Biochemist: The target is a CopC domain-containing protein from Caulobacterales, possibly just one domain of it, and the binder is a 63-residue minibinder.

Target sequence: MPIKIKTQRTGRAVLMSVGLLCASFAMAQAHTMERAVSIASNAVLQTAPETFTVSYVHPARFGSVQLRTATGETVPIRYQPPANATTTFTIPLPKLAPDSYRLTWRVIAEDGHVMTGNVTFTIARR

Starting binder: DPEIRYAFQLLEELARGPKKLDPEQRREFYELMEAMREQFIANYPADSPEVRRFLRLFRRFLQ

Co-folded model of the target and the binder:
């Protein structure tokens, strides 16, 4: 018995599956893509940075910043935040000795949520 | 002092705005206020008029 079945391509079903996968990926990315930082967490730096910059997709109000050594000692930071909501915060850093540091900051999103970030970094001894 | 003026303005806005925040948002705000207090104490003398004024507003927010 010869069976001649014209195989119709299900390109429409394939396109729908690809589209659903891309949409799911984009939604997962939206949950994680709220900021960019100038010092990656766990970075080992050969020279002390003069500033730390964090950027957000949407404007936010600056809340607070704290810098601590590995032993938990506070390193004072003087920073004049922008008066209005902005997308980018460039925080001046004091002159840092070779050590490990934890930087923690908070900003207030447009919807009223407080967004907290932190990075740890090390300034290598020469 | 513009850093102090900014901090007071922000704290007063936070104290005025109980927009029926859920428990997590309220905790986030209390943590922010404590972080602001710590930053203030690190940068200014403990007996300064600026620190005393800030701590008064901080106490009113926590009531």
């Amino acid at each position: 018995m010869p069976i001649k079945i014209k195989t119709q391509r299900t390109g429409r079903a394939v396109l729908m599956s690809v589209g659903l996968l891309c949409a799911s990926f984009a939604m997962a990315q939206a949950h994680t893509m709220e900021r960019a930082v100038s010092i990656a967490s766990n970075a080992v730096l050969q020279t002390a940075p003069e500033t730390f910059t964090v950027s957000y997709v949407h404007p936010a109000r600056f809340g607070s910043v704290q810098l601590r050594t590995a032993t938990g000692e506070t390193v004072p930071i003087r920073y004049q935040p922008p008066a209005n909501a902005t997308t980018t915060f460039t925080i001046p850093l004091p002159k840092l000795a070779p050590d490990s540091y934890r930087l923690t900051w908070r900003v207030i999103a447009e919807d009223g949520h407080v967004m907290t970030g932190n990075v740890t970094f090390t300034i290598a001894r020469r | 002092d513009p850093e102090i003026r900014y901090a007071f303005q922000l704290l007063e806005e936070l104290a005025r705005g109980p927009k029926k925040l859920d428990p997590e948002q309220r905790r986030e705000f209390y943590e922010l206020m404590e972080a602001m207090r710590e930053q203030f104490i690190a940068n200014y003398p403990a007996d300064s008029p600026e620190v005393r004024r800030f701590l008064r507003l901080f106490r009113r927010f926590l009531q």

How does the binder sit?

Structural biologist: Two of its three helices lie against the target's strands and loops. Helix 1 runs from target R78 and Q80 toward R61. Helix 2 stretches from target H113 and V114, past R106, to R68 and R78. All structures and binding outcomes here are computed, not measured.

Biochemist: Each step alters the parent, the best design so far. Take P to N at position 2, E to Q at 28 and M to N at 36. P2 touches target Q80, E28 hydrogen-bonds to target V114's backbone, and M36 grazes target G63 and S64. Does this strengthen or weaken the complex?

Structural biologist: Weakens it greatly, by prediction. No reliable pose emerges, so I can't single out a cause.

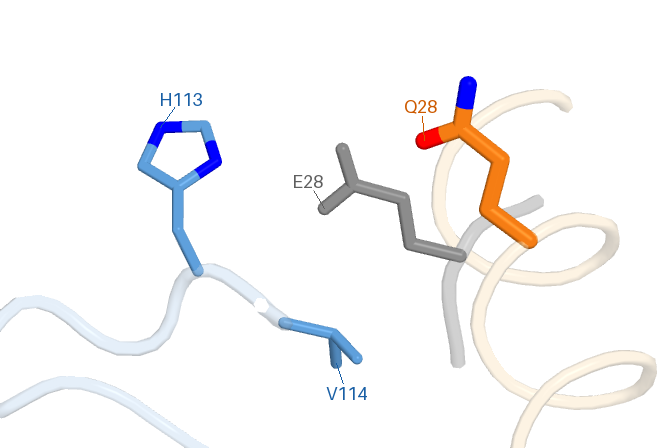
E to Q at 28 near target H113 and V114, overlaid on the parent's pose, with the old side chain gray, the new orange and the target blue. Only one of the repeated predictions is pictured each time, with dashes for its possible hydrogen bonds; the text follows the consensus of the predictions, so the two can differ.

Biochemist: Try P to Y at position 2, L to W at 32 and M to T at 36. L32 nestles against target G63, R106, I108 and V114. Is binding better, or not?

Structural biologist: Not. It's predicted to be far worse, with placement uncertain. Tryptophan may overfill the leucine's niche, though either companion change could contribute.

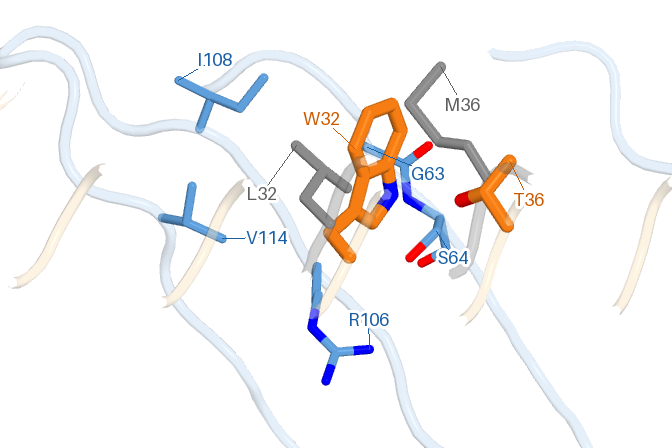
L to W at 32 and M to T at 36, overlaid on the parent's pose near target G63, R106 and I108.

Biochemist: What verdict would you give P to L at position 2 with F to Y at 29? F29 rests on target G112 and V114.

Structural biologist: Neutral; predicted binding is about flat, so the parent stays. L2 still touches target Q80. Y29 keeps its packing and hydrogen-bonds to target G112's backbone, perhaps only replacing a bond to water.

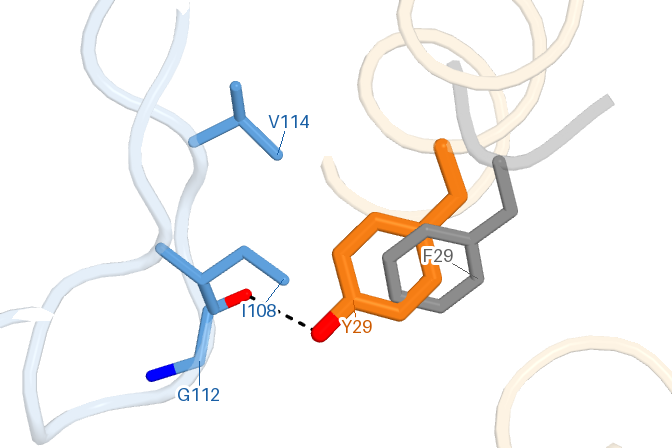
F to Y at 29 beside target I108, G112 and V114.

Biochemist: Do E to Q at position 28 and L to I at 32, both originally against target V114, strengthen or weaken the complex?

Structural biologist: They weaken it in the model. Q28 trades the V114 backbone bond for bonds to target R106 and T116, while I32 keeps leucine's neighbours. Binder E3 and Q39 each lose a backbone hydrogen bond too, suggesting a shifted fit.

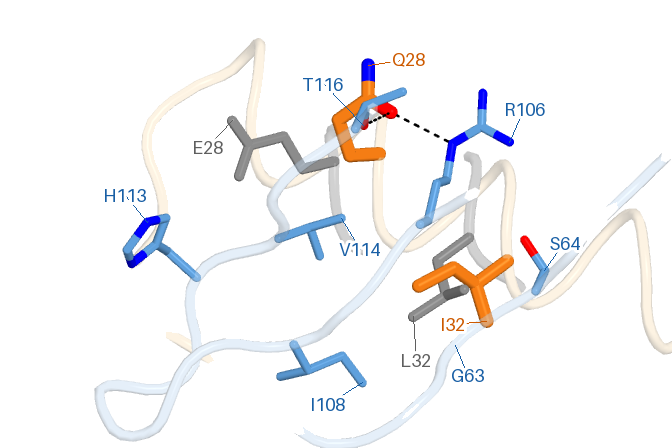
L to I at 32 and E to Q at 28 among target R106, I108, V114 and T116.

Biochemist: Consider E to Y at position 13, Q to N at 25 and E to I at 28. E13 forms a salt bridge with target R61, and Q25 leans on target H113. Is binding better?

Structural biologist: No, the prediction is much worse, and the pose is doubtful. Tyrosine can't make that salt bridge, and isoleucine can't make E28's hydrogen bond. Either loss might matter.

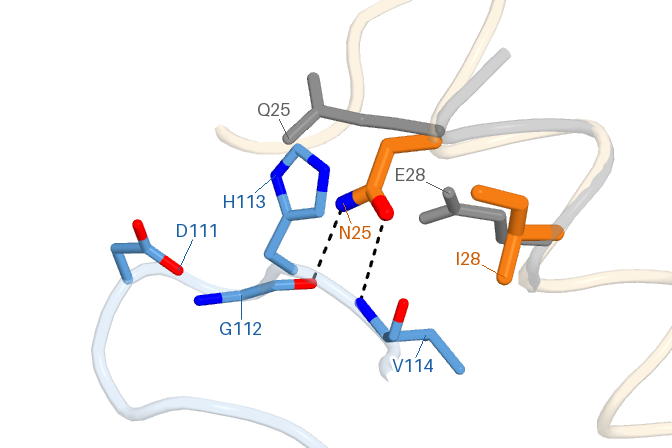
E to I at 28 and Q to N at 25 near target D111 through V114.

Biochemist: Your verdict on E to W at position 31 and Y to M at 44? The originals only brush target R106 and R78, respectively.

Structural biologist: Strongly unfavourable; predicted binding drops, and no dependable pose remains. Such faint contacts don't explain it.

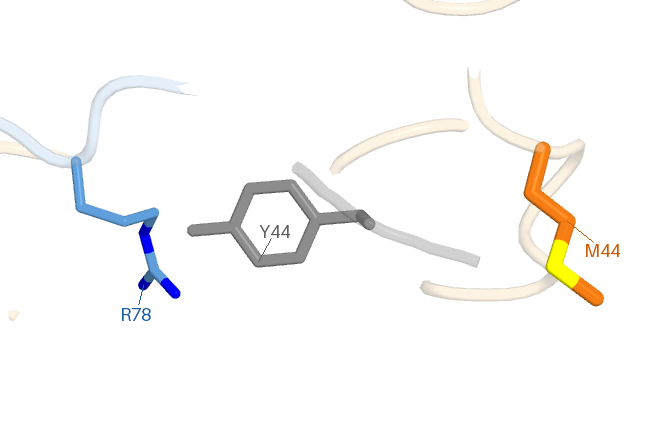
Y to M at 44 near target R78, overlaid on the parent's pose.

Biochemist: Now E to I at position 3, F to W at 29 and N to L at 43. E3 has a salt bridge to target R78 and hydrogen bonds to Y79 and Q80. F29 covers target G112 and V114, and N43 bonds to target I77's backbone. Stronger or weaker?

Structural biologist: Stronger, by prediction, and this becomes the parent. I3 packs against target R78 through Q80, L43 against P76 through R78, and W29 hydrogen-bonds to G112's backbone. That loop may favour nonpolar cover, since even arginine has a greasy stem, but the three changes can't be separated.

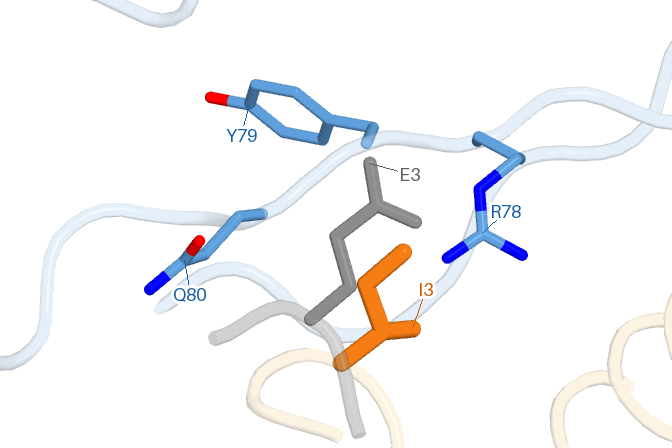
E to I at 3 against target R78, Y79 and Q80.

Biochemist: Is binding better after I to V at position 3, A to P at 42 and L to K at 43? I3 and L43 flank target R78, and A42 skims target T74 and P76.

Structural biologist: No, it's computed to be far worse. V3 reaches only target Q80, and positions 42 and 43 lose steady contact. Proline may disrupt the helix, and lysine may be repelled by R78.

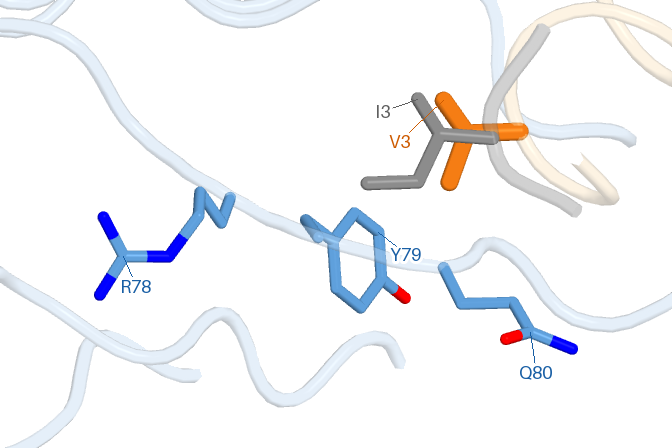
I to V at 3 beside target R78, Y79 and Q80.

Biochemist: How do you judge D to E at position 1 and E to R at 13? The originals form salt bridges with target R78 and R61, respectively.

Structural biologist: Unfavourable; predicted binding goes down. E1 has no lasting contact, R13 puts positive charge against target R61, and binder I3 loses its packing. Losing both bridges plausibly loosens helix 1.

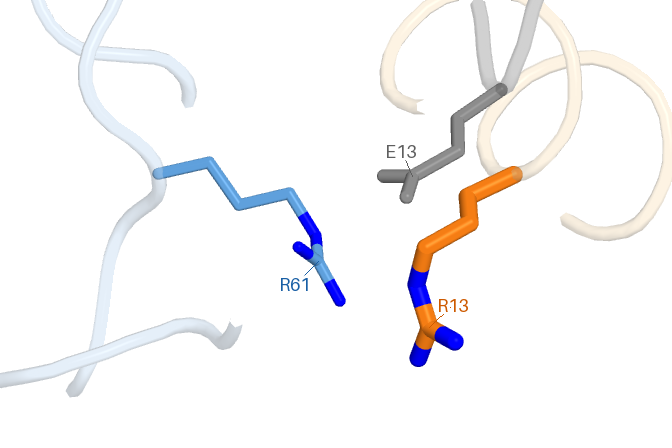
E to R at 13 near target R61, with the parent overlaid on the variant's pose.

Biochemist: Take A to G at position 15, Q to L at 25 and F to A at 61. Only Q25 steadily contacts the target, touching H113 and bonding to D111's backbone. Does the complex strengthen or weaken?

Structural biologist: It strengthens in the prediction, and all three carry forward. L25 gives up the bond and lies against target G112 and H113. Nonpolar packing may suit that turn, though binder G15 and A61, still out of contact, could act indirectly.

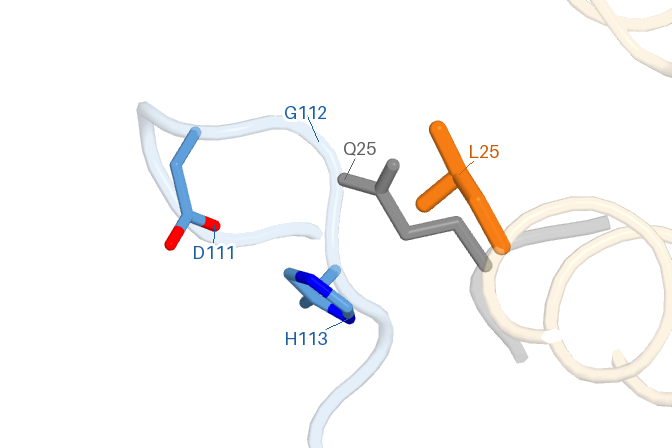
Q to L at 25 beside target D111, G112 and H113.

Biochemist: Is binding better with Y to H at position 6 and E to R at 28? Y6 packs against target F62 and P81 and bonds to F62's backbone. E28 now bonds to target H113 as well as V114.

Structural biologist: It's predicted to be much worse, without a trustworthy pose. Histidine lacks tyrosine's reach, and arginine can't accept hydrogen bonds as glutamate does; either could be responsible.

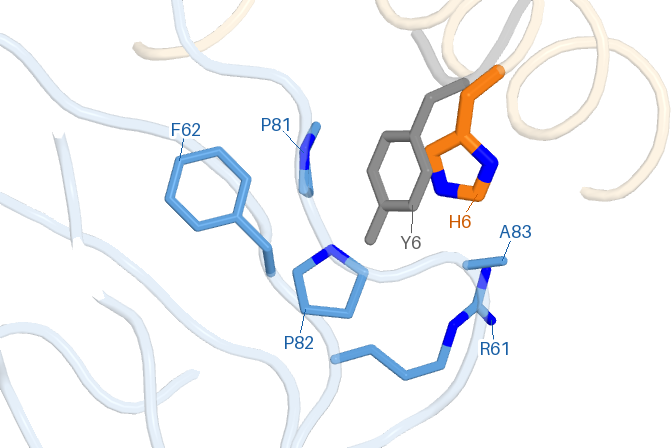
Y to H at 6 near target F62 and P81, overlaid on the parent's pose.

Biochemist: What about E to N at position 28, A to E at 35 and E to W at 38? Besides E28's bonds, A35 touches target R106, and E38 has a hydrogen bond to target Q66 and a salt bridge to R68.

Structural biologist: Very unfavourable; modelled binding falls sharply. E35 gains a salt bridge with target R106, but N28 merely touches V114 and W38 hardly reaches Q66. One new bridge apparently can't repay the polar contacts lost at both sites.

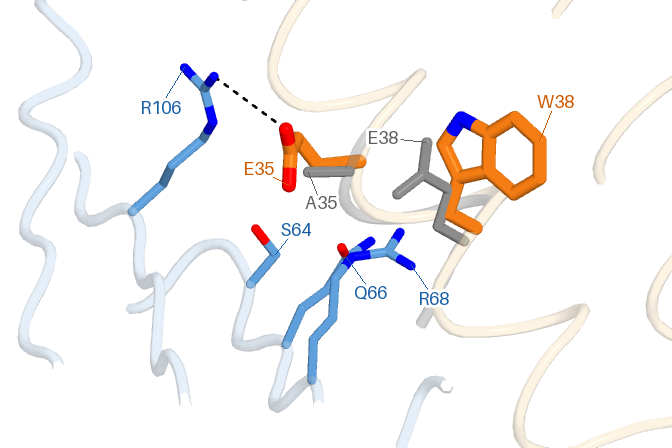
A to E at 35 and E to W at 38 near target Q66, R68 and R106.

Biochemist: Do P to S at position 18 and A to S at 42 strengthen or weaken things? P18 has no steady target contact, and A42 now rests on target P76.

Structural biologist: They strengthen the predicted complex, giving a new parent. S18 stays clear, and S42 only grazes target T74 and P76, so contacts don't account for the gain.

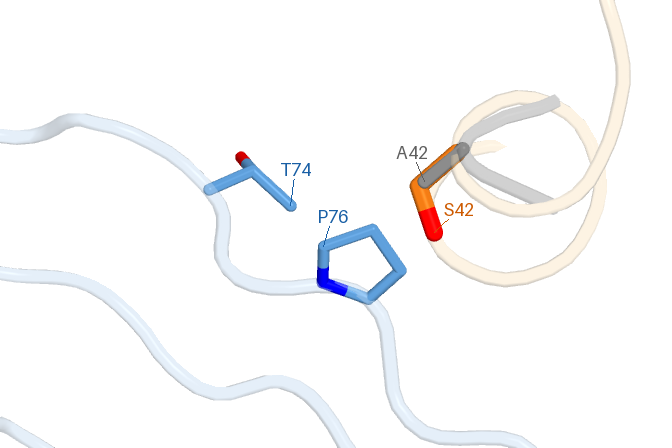
A to S at 42 near target T74 and P76.

Biochemist: Is binding better after L to K at position 32 and A to V at 35? Both originals touch target R106, and L32 also covers I108 and V114.

Structural biologist: No, far worse by prediction, with no settled pose. Lysine would put positive charge on a greasy patch beside an arginine, and valine could crowd the site.

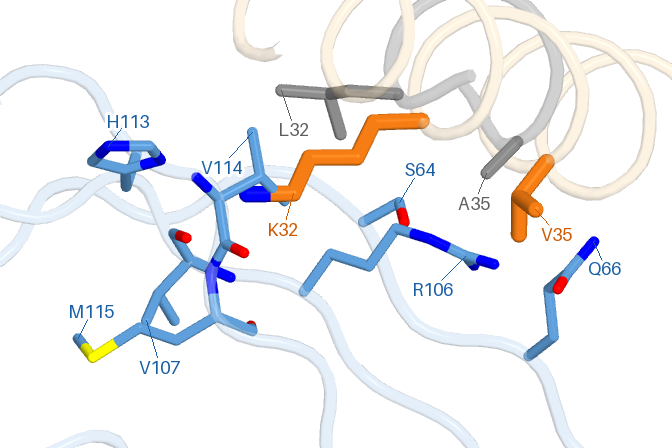
L to K at 32 and A to V at 35 near target R106 and V114, overlaid on the parent's pose.

Biochemist: Your verdict on E to D at position 24 and E to R at 28? E24 brushes target H113, while E28 bonds to H113 and V114.

Structural biologist: Unfavourable; predicted binding plunges and the pose is unresolved. Every variant replacing E28 has lost ground, which suggests it matters, though it never changes alone.

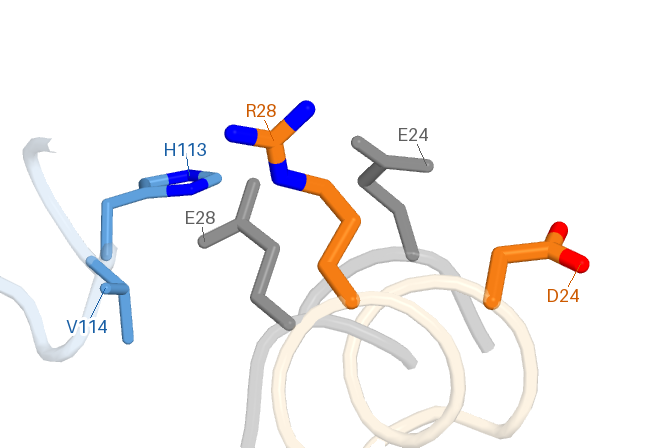
E to R at 28 and E to D at 24 near target H113 and V114, overlaid on the parent's pose.

Biochemist: Try Y to W at position 6 and Y to E at 44. Y6 sits against target F62 and P81, and Y44 skirts target R78. Stronger or weaker?

Structural biologist: Much weaker in the model, with no convincing placement. Like histidine, tryptophan lacks the hydroxyl that can bond to target F62. But both variants replacing Y44 also suffer, so that residue may support the binder's shape.

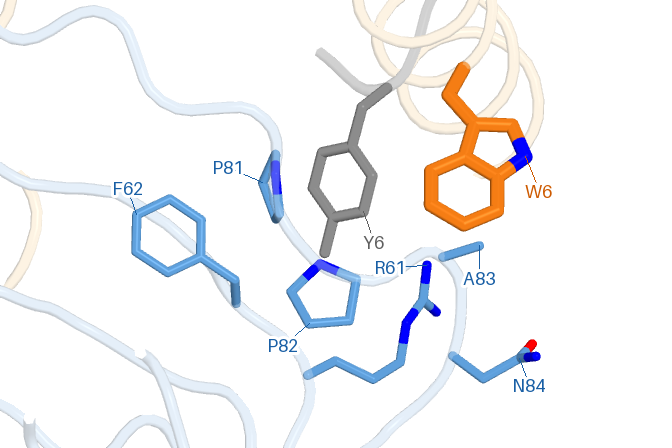
Y to W at 6 near target F62 and P81, overlaid on the parent's pose.

Biochemist: Is binding better with G to R at position 17 and L to A at 21? Neither original steadily touches the target.

Structural biologist: Better, yes, as predicted, and both are kept. A21 makes no steady contact, and R17 approaches the like charge of target R61, which doesn't explain a gain. Replacing glycine might steady helix 1.

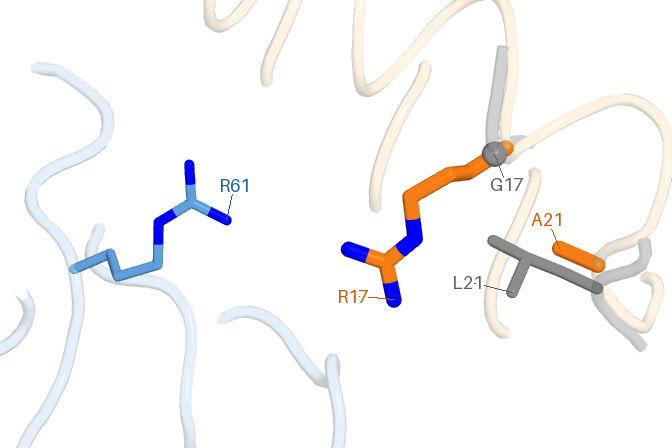
G to R at 17 and L to A at 21, with target R61.

Biochemist: How would you rate E to A at position 50 and R to A at 60? Both lie on helix 3, without steady target contact.

Structural biologist: Neutral; expected binding hardly moves, and the parent stands. The alanines stay off the interface too, which probably explains it.

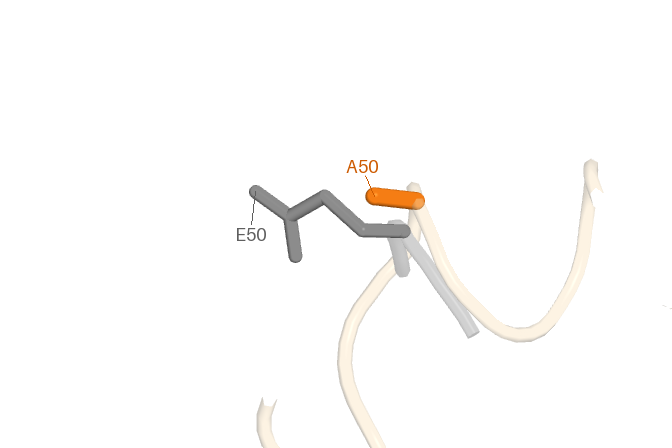
E to A at 50, with no target residue near enough to draw.

Biochemist: Which design comes out best?

Structural biologist: The one that gains R17 and A21, also carrying I3, G15, S18, L25, W29, S42, L43 and A61. Its modelled interface is confident, and its predicted binding is far better than the start's.

Best binder: DPIIRYAFQLLEELGRRSKKADPELRREWYELMEAMREQFISLYPADSPEVRRFLRLFRRALQ

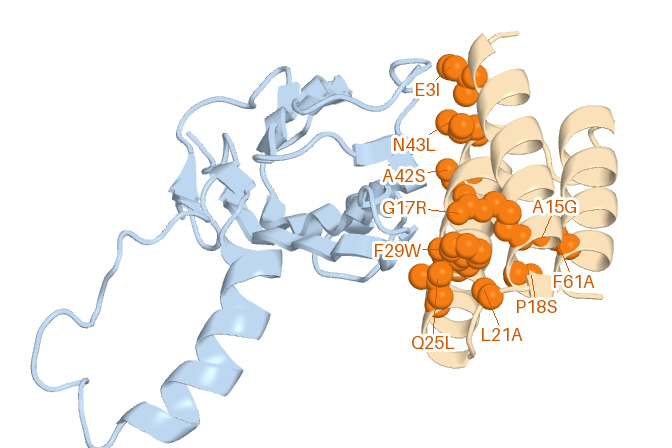
The final complex, target pale blue and binder pale orange, with side chains that differ from the start as orange spheres.

Biochemist: So what does this target want from a binder?

Structural biologist: The predictions favour leucine at 32 over target I108 and V114, tyrosine at 6 against target F62, and a small residue at 35. They favour nonpolar side chains at 3 and 43 around target R78, and leucine at 25 with tryptophan at 29 by target G112. Glutamates suit 13, 28 and 38, facing target R61, H113 and R68, respectively.

They argue against bulk or charge at 32, positive charge at 13, 28 or 43, proline at 42, and replacing Y6 or Y44. Because the changes come in groups, each preference for a single position remains an inference.